# Antibody Fv design against a Fusobacterium chorismate mutase

The target is chorismate mutase from Fusobacterium sp.: MKEELNLEEIRKDIDRIDREMAKLFEERMNVIMKVAEYKKINNMPVKDRAREERVLEKANHIIENKKYVSGFQKILRDIMDFSCELQDEELKK

The starting Fv, numbered sequentially along each chain, is: VH: EVQLVESGGGLIQPGGSLRLSCVVSGFTISTYSMSWIRQAPGKGLEWVSVIDLSGSGYYADSVKGRFTISRDSSQNTLYLQMNSLRAEDTAVYYCARLAPEESAWGQGTLVTVSS VL: DIQMTQSPSPLSASVGDRVTITCQASQDIDDDLNWYQQKPGKAPKLLIHDASTLQAGVPSRFSGSGSGTDFTFTISSLQPEDIATYYCQQDVSFPLTFGGGTKVEIK

Co-folded model of the target and the binder:
């Protein structure tokens, strides 16, 4: 079994992953802008606190390594909070 | 296997205080929102409170300002501090994880508020 | 707050009957509606989440439908063990709210 570590290869992996995360973040925000338009037309609230908690709780099934679950939940909460800010700004227009 | 065990119920006079505990096993309490639900004798279910993943508490209007939800992640325990108790607070109090597909309830603990 | 109106309030039926319980939300909750069963002296048990999705191990005679504000819970053929009180519950915003309950009794 190989146990060789190569920092350059590891950094390349991290860079690739960071680019994918950035692409997914942008895609998510573009979808949120569509959700904001839908909510405006249908006079729906921007923030559904119980629904948001259910989204975060799904991390318990998505993340296999349990020590990463709470960290992912913190990050996703921040993403959802930013999403609500964008939606609030859109609804004011 | 998931278990939720409530304790701390009992008979108390109006204006008194009680603290309910819910010891949880089979999952990590801090990665789920956790709720208290109560049921007065012969009545329906009433959601009382939730502690969300960030540790923020939310409350039904009927208990706001009198009850405080909290948790101790190191003991995997949920709490409900109940102050200024009233007769209408008499109920069985359930500890629950309400996440869909992962719903789990304790057996309940009886709180009786009577002179 | 989202009010949940449940009907009928009590219900008597015979074994084998089709039982229908309705639940109306005071505002659009999409499909974020749960159905609970509570047998006497027991904690509630979740049967259906997201209006129509059965929990694992729940018999297929139970079903749910609806979205928006109007929801239906059905027992296709009532069994003696289905004697219970059934509650709908919205899961979209705090405070979470339950319907008033429907007690199902066998004639």
């Amino acid at each position: 079994m190989k146990e060789e570590l190569n920092l350059e290869e590891i950094r390349k992996d991290i860079d690739r992953i960071d680019r994918e995360m950035a692409k997914l973040f942008e895609e998510r925000m573009n979808v949120i802008m569509k959700v904001a338009e839908y909510k405006k037309i249908n006079n729906m609230p921007v923030k559904d606190r119980a629904r948001e908690e259910r989204v975060l709780e799904k991390a318990n099934h998505i993340i296999e390594n349990k020590k990463y679950v709470s960290g992912f939940q913190k990050i996703l909460r921040d993403i959802m909070d930013f999403s609500c800010e964008l939606q609030d700004e859109e609804l004011k227009k | 296997e998931v278990q939720l065990v409530e304790s701390g119920g009992g008979l108390i006079q109006p204006g008194g205080s009680l603290r309910l505990s819910c010891v949880v096993s089979g999952f990590t309490i801090s990665t789920y929102s956790m709720s208290w639900i109560r049921q007065a004798p012969g009545k329906g279910l009433e959601w009382v409170s939730v502690i969300d993943l960030s540790g923020s508490g939310y409350y039904a209007d009927s208990v706001k300002g009198r009850f405080t939800i909290s948790r101790d992640s190191s003991q995997n325990t949920l709490y409900l501090q109940m102050n200024s108790l009233r007769a209408e607070d008499t109920a069985v109090y359930y500890c629950a994880r309400l996440a869909p597909e992962e719903s789990a309830w304790g057996q309940g603990t009886l709180v009786t508020v009577s002179s | 707050d989202i009010q949940m109106t449940q009907s009928p309030s009590p219900l008597s039926a015979s074994v084998g009957d089709r039982v229908t319980i309705t639940c109306q939300a005071s505002q659009d909750i999409d499909d974020d509606l749960n159905w609970y069963q509570q047998k006497p002296g027991k904690a509630p048990k979740l049967l259906i989440h997201d209006a129509s999705t059965l929990q694992a191990g729940v018999p297929s005679r139970f079903s749910g439908s609806g979205s928006g504000t109007d929801f239906t819970f059905t027992i296709s053929s009532l069994q003696p063990e289905d004697i219970a009180t059934y509650y709908c519950q919205q899961d979209v915003s705090f405070p979470l709210t339950f319907g008033g309950g429907t007690k199902v009794e066998i004639k």

Every structure and binding outcome here is a computer prediction, and none comes from an assay.

## Round 1: heavy-chain Ser54Met

Q: What is the verdict on this swap, with the starting design as the template?

A: Neutral, by prediction. Serine at this CDR-H2 position rests against target Arg77, and the longer, greasier methionine does the same without finding a new partner. The template stands.

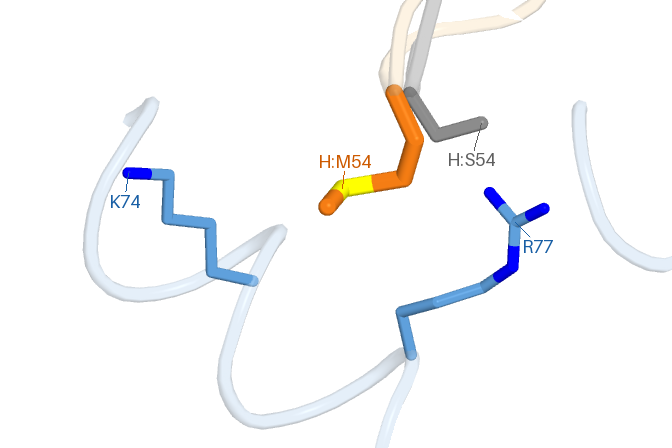
Heavy-chain Ser54Met beside target Lys74 and Arg77, with the old side chain gray, the new one orange and target residues blue. Here and below, any dashes link polar atoms that lie close in one sampled model; only those that persist from model to model count as bonds in the text.

## Round 2: heavy-chain Tyr58Ala/light-chain Asp32Glu

Q: Is binding up, down or flat after these swaps?

A: Down, in the prediction. In the template, Tyr58 of CDR-H2 hydrogen-bonds to target Arg49, and Asp32 of CDR-L1 forms a salt bridge with target Arg51. Alanine cannot make that hydrogen bond, while glutamate keeps the charge but changes its reach. The variant cannot be placed reliably on the target, and either swap could be responsible.

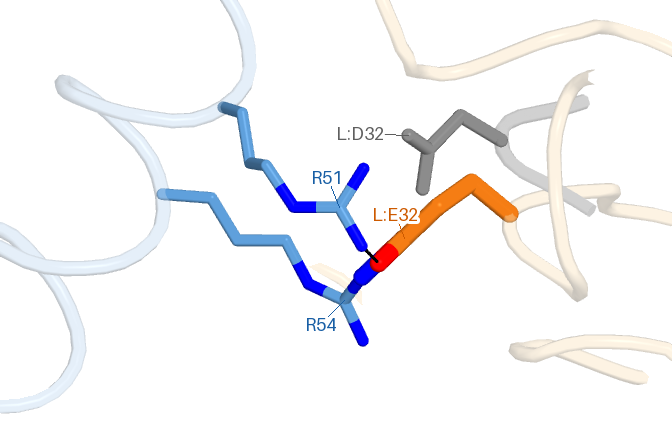
Light-chain Asp32Glu with target Arg51 and Arg54.

## Round 3: light-chain Leu96Val

Q: Is binding gained or reduced?

A: Neither; predicted binding is about unchanged. Leu96 in CDR-L3 only grazes target Ala50 and Arg54. The shorter valine has no lasting contact, while light-chain Val92 picks up packing against target Arg51. Position 96 seems peripheral, and the template keeps leucine.

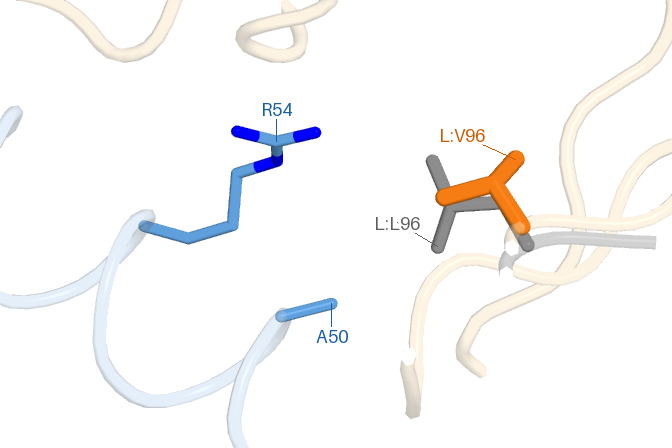
Light-chain Leu96Val near target Ala50 and Arg54.

## Round 4: heavy-chain Thr31Val/light-chain Val92Phe

Q: What is the expected binding outcome?

A: Probably diminished binding. Thr31 in CDR-H1 hydrogen-bonds to target Asn60, bonds through its backbone to Asn60 and Gln73, and lies against Val69 and Gln73. Val92 in CDR-L3 touches target Asp48 and pairs backbone to backbone with Ala50. Valine removes the threonine hydroxyl, and phenylalanine may crowd a close backbone approach, but without a trustworthy model of the complex these remain guesses.

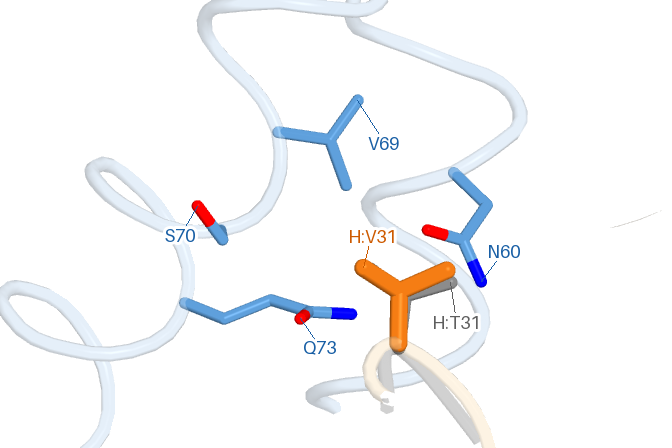
Heavy-chain Thr31Val among target Asn60, Val69, Ser70 and Gln73.

## Round 5: heavy-chain Ala99Lys/Pro100Glu

Q: How is the thermodynamic favourability of binding affected?

A: It is predicted to go down. In CDR-H3, Ala99 brushes target Arg54 and Glu57, and Pro100 packs against Arg54. The new charges look complementary on paper, yet no convincing bound arrangement emerges. The loop may need a small residue at 99, proline's rigidity at 100, or both.

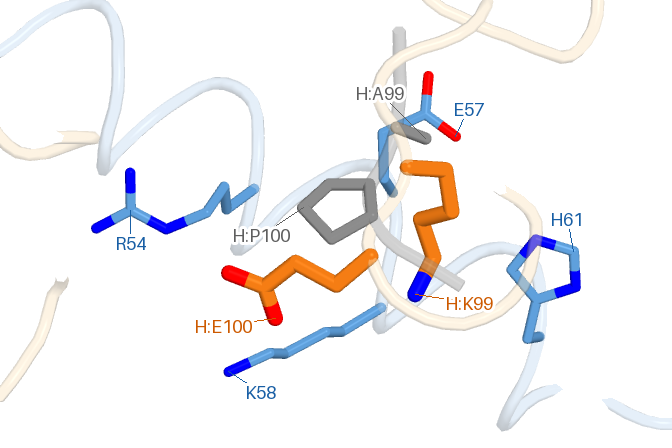
Heavy-chain Ala99Lys/Pro100Glu with target Arg54, Glu57, Lys58 and His61.

## Round 6: heavy-chain Ser30Gly/Pro100Leu

Q: Can this variant out-bind the template?

A: No, it is predicted to fall short. Ser30 in CDR-H1 has only a glancing contact with target Gln73, whereas Pro100 leans on target Arg54. Both swaps allow more backbone motion, and the variant's placement is uncertain. Proline is lost in this setback and the previous one, which suggests that it matters, though it is never changed alone.

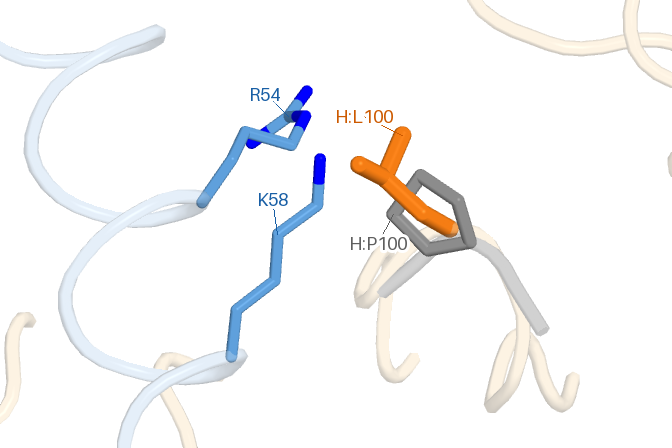
Heavy-chain Pro100Leu beside target Arg54 and Lys58.

## Round 7: heavy-chain Leu53Ile

Q: What is the verdict on this swap?

A: Beneficial, by prediction. Both CDR-H2 residues make a backbone hydrogen bond to target Glu53 and nestle against Leu56 and Gln73. Isoleucine actually gives up packing on Glu53, so the contacts do not explain the gain. Branching closer to the backbone may suit the helix surface or steady the loop. This variant becomes the template.

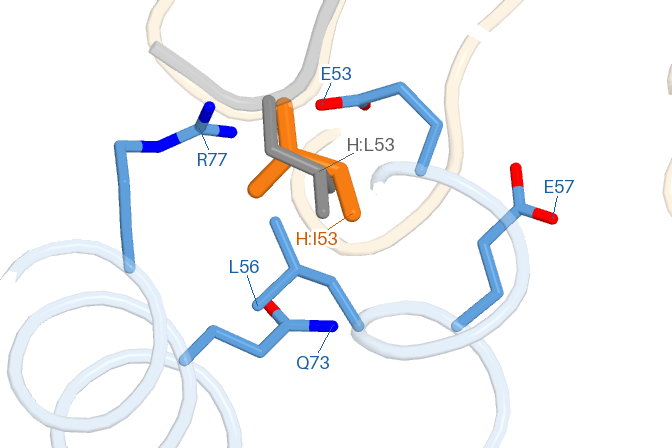
Heavy-chain Leu53Ile with target Glu53, Leu56, Glu57, Gln73 and Arg77.

## Round 8: heavy-chain Ile53Leu/light-chain Asp32Asn

Q: Is binding up, down or flat?

A: Far down, in the prediction. Leucine keeps isoleucine's partners but undoes the previous round's swap. Neutral Asn32 trades the salt bridge with target Arg51 for a hydrogen bond to target Arg54. The drop is larger than the reversal alone would suggest, so the lost charge probably adds to it. The template keeps Ile53 and Asp32.

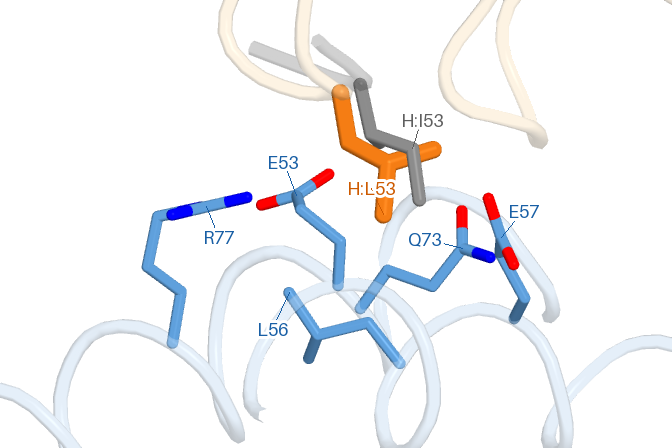
Heavy-chain Ile53Leu with target Glu53, Leu56, Glu57, Gln73 and Arg77.

## Round 9: light-chain Asp91Leu/Phe94Leu

Q: Is binding gained or reduced?

A: Reduced, as modelled. In CDR-L3, Asp91 forms a salt bridge with target Arg54, where Leu91 offers only a backbone hydrogen bond. Phe94 covers target Arg49 and Ala50, but Leu94 holds no steady contact.

The neighbours rearrange too. Light-chain Asp32 picks up Arg54, and heavy-chain Ser33 exchanges hydrogen bonds to target Arg54 and Glu57 for one to Glu53. These shifts apparently cannot make up for losing the acid and the ring together.

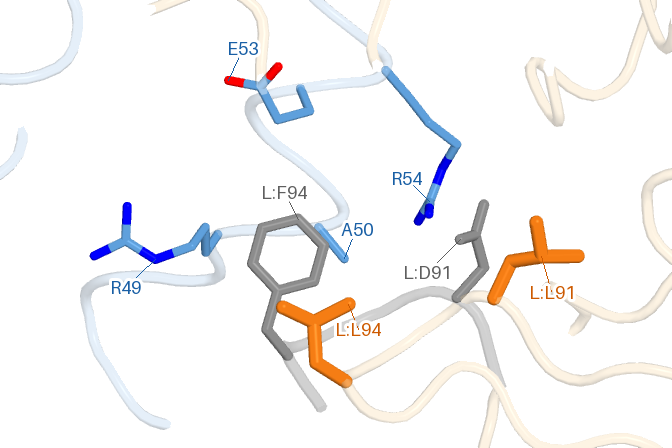
Light-chain Asp91Leu/Phe94Leu with target Arg49, Ala50, Glu53 and Arg54.

## Round 10: heavy-chain Asp52Lys

Q: What is the expected binding outcome?

A: Probably unchanged binding. Asp52 in CDR-H2 forms a salt bridge with target Arg49 but also sits near the like charge of target Glu53. Lysine gives up both the attraction and the repulsion while still packing on Glu53, so the effects may cancel. Elsewhere, heavy-chain Ile53 reaches target Glu57, and light-chain Val92 loses a backbone bond to target Arg51. The template stays.

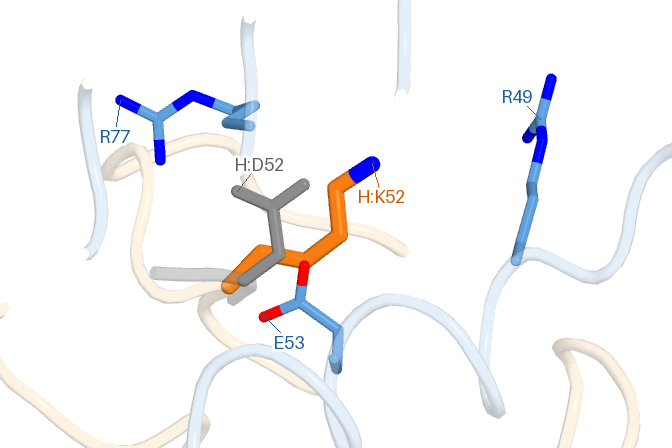
Heavy-chain Asp52Lys with target Arg49, Glu53 and Arg77.

## Round 11: heavy-chain Ile53Tyr/Ala99Arg

Q: How is the thermodynamic favourability of binding affected?

A: It is predicted to fall sharply. Ile53 fits against target Leu56 and Gln73, and Ala99 against target Glu57. Both replacements are much larger, and the model finds no dependable way to seat the variant. Crowding is plausible at either site, and would fit the earlier round with lysine at 99.

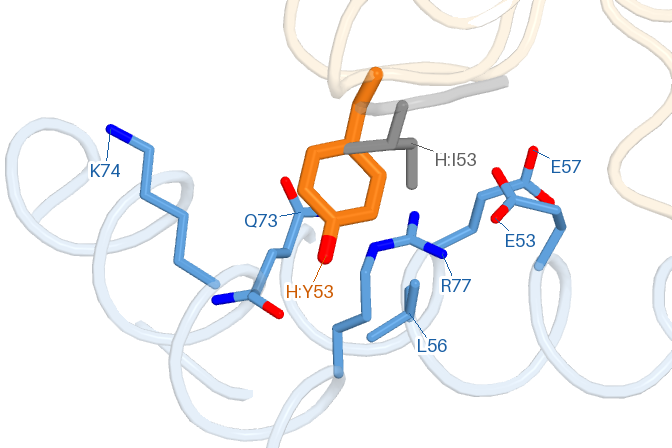
Heavy-chain Ile53Tyr, laid onto the template's pose, with target Glu53, Leu56, Glu57, Gln73, Lys74 and Arg77.

## Round 12: heavy-chain Glu102Asp/light-chain Ser93Asp

Q: Can this variant out-bind the template?

A: Yes, it is predicted to. Asp102 in CDR-H3 keeps glutamate's hydrogen bond and packing with target His61, using a shorter side chain. In CDR-L3, Ser93 merely skims target Ala50, whereas Asp93 hydrogen-bonds to the backbone of target Arg49.

Heavy-chain Tyr58 also gains packing on Arg49, and light-chain Ile29 and Val92 gain contacts with target Arg51, although heavy-chain Asp52 loses its salt bridge. A closer hold on this arginine-rich stretch may explain the gain, but neither swap is tested alone. Both enter the template.

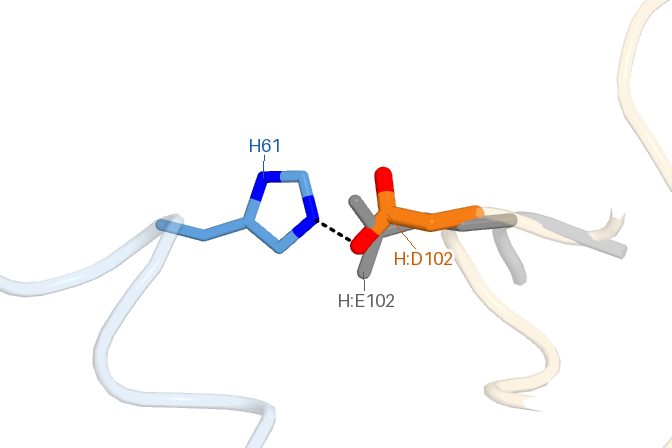
Heavy-chain Glu102Asp beside target His61.

## Round 13: heavy-chain Ile53Asn/light-chain Asp93Gln

Q: What is the verdict on these swaps?

A: Strongly detrimental, by prediction. Asn53 keeps the backbone bond to target Glu53 but replaces packing on Leu56 and Gln73 with hydrogen bonds to Gln73 and Arg77. Gln93 bonds to target Asp48 instead of the Arg49 backbone. Light-chain Asp30 gains a salt bridge with target Arg51, while heavy-chain Thr31 loses packing on Gln73.

New polar contacts must pay for the water they displace, and these probably fail to compensate for the lost hydrophobic fit, the lost backbone bond, or both.

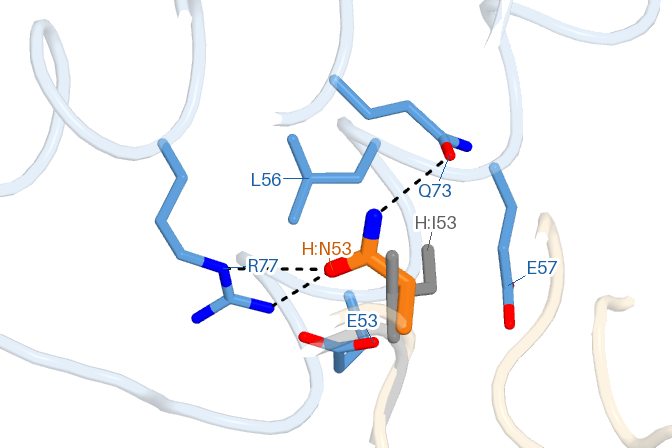
Heavy-chain Ile53Asn with target Glu53, Leu56, Glu57, Gln73 and Arg77.

## Round 14: heavy-chain Glu101Phe

Q: Is binding up, down or flat?

A: Down, as computed. Glu101 in CDR-H3 lightly touches target Lys58 and His61, and phenylalanine only grazes His61. Such faint contacts explain little. The acid may help through longer-range attraction to Lys58, whereas the ring finds nowhere to bury itself. The template keeps glutamate.

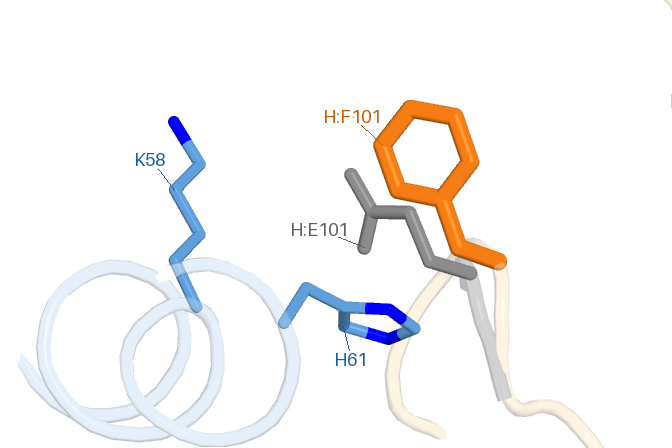
Heavy-chain Glu101Phe near target Lys58 and His61.

## Round 15: heavy-chain Thr31Ile/light-chain Asp30Glu

Q: Is binding gained or reduced?

A: Neither; the prediction is about level. Ile31 preserves the backbone bonds to target Asn60 and Gln73, replaces the side-chain bond to Asn60 with packing, and loses touch with Ser70. In CDR-L1, Asp30 skirts target Arg51, while Glu30 approaches the like charge of target Asp48. Light-chain Ile29 loses its backbone bond to Arg51.

The Thr31 hydroxyl thus looks dispensable, which shifts suspicion in round 4 toward light-chain Val92Phe without proving it. Neither swap is kept.

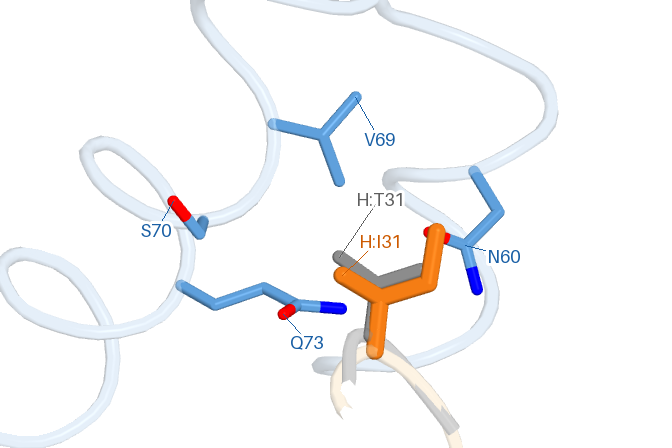
Heavy-chain Thr31Ile among target Asn60, Val69, Ser70 and Gln73.

## Round 16: heavy-chain Asp52Glu/Ser54Met

Q: What is the expected binding outcome?

A: Probably improved binding. The longer Glu52 restores the salt bridge with target Arg49, though it remains close to target Glu53. Ser54 now scarcely reaches target Arg77, whereas Met54 lies across Gln73, Lys74 and Arg77, whose long side chains offer nonpolar surface. Heavy-chain Ile53 adds packing on target Glu57, while light-chain Ile29 loses its bond to target Arg51.

Methionine alone is neutral in round 1, so the gain may come from glutamate, the pairing or the changed template. Both swaps are kept.

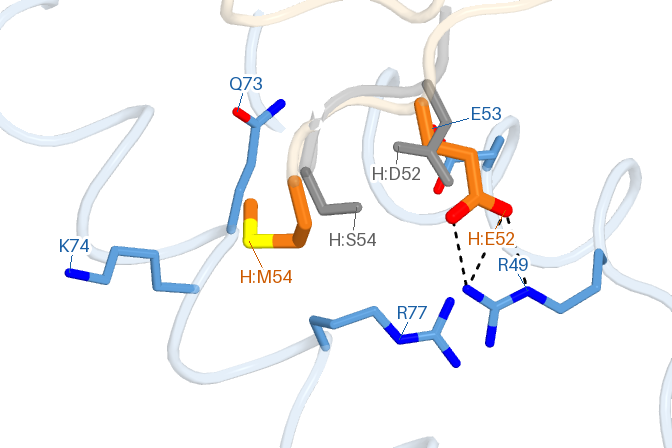
Heavy-chain Asp52Glu/Ser54Met with target Arg49, Glu53, Gln73, Lys74 and Arg77.

## What the target wants

The best design overall carries heavy-chain Asp52Glu/Leu53Ile/Ser54Met/Glu102Asp and light-chain Ser93Asp. It is predicted to bind far better than the start, with moderate confidence in the modelled interface.

Its sequence is: VH: EVQLVESGGGLIQPGGSLRLSCVVSGFTISTYSMSWIRQAPGKGLEWVSVIEIMGSGYYADSVKGRFTISRDSSQNTLYLQMNSLRAEDTAVYYCARLAPEDSAWGQGTLVTVSS VL: DIQMTQSPSPLSASVGDRVTITCQASQDIDDDLNWYQQKPGKAPKLLIHDASTLQAGVPSRFSGSGSGTDFTFTISSLQPEDIATYYCQQDVDFPLTFGGGTKVEIK

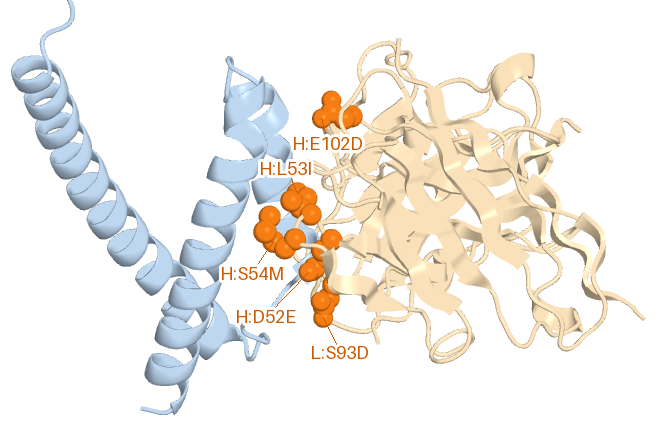
The final complex, with the target pale blue, the binder pale orange and side chains that differ from the start as orange spheres.

The predictions favor acids facing the target's arginines: light-chain Asp32 for Arg51, light-chain Asp91 for Arg54, and heavy-chain Glu52 for Arg49, though position 52 also tolerates lysine. Heavy-chain Tyr58 and light-chain Asp93 add hydrogen bonds to Arg49, and light-chain Phe94 supplies aromatic packing. In the heavy chain, they favor acids at 101 and 102, near target Lys58 and His61.

Along the target's helices, they favor a compact, branched hydrophobe at heavy-chain 53 against Leu56 and Gln73, with Met54 alongside. Heavy-chain Ser33 hydrogen-bonds to target Arg54 and Glu57, while heavy-chain 31 and light-chain 92 grip through their backbones.

The predictions disfavor neutralizing light-chain Asp32 or Asp91, replacing heavy-chain Pro100, putting a polar or aromatic residue at heavy-chain 53, and adding bulk at heavy-chain 99 or light-chain 92. These warnings come from paired swaps, so each is less certain than the outcome of its pair.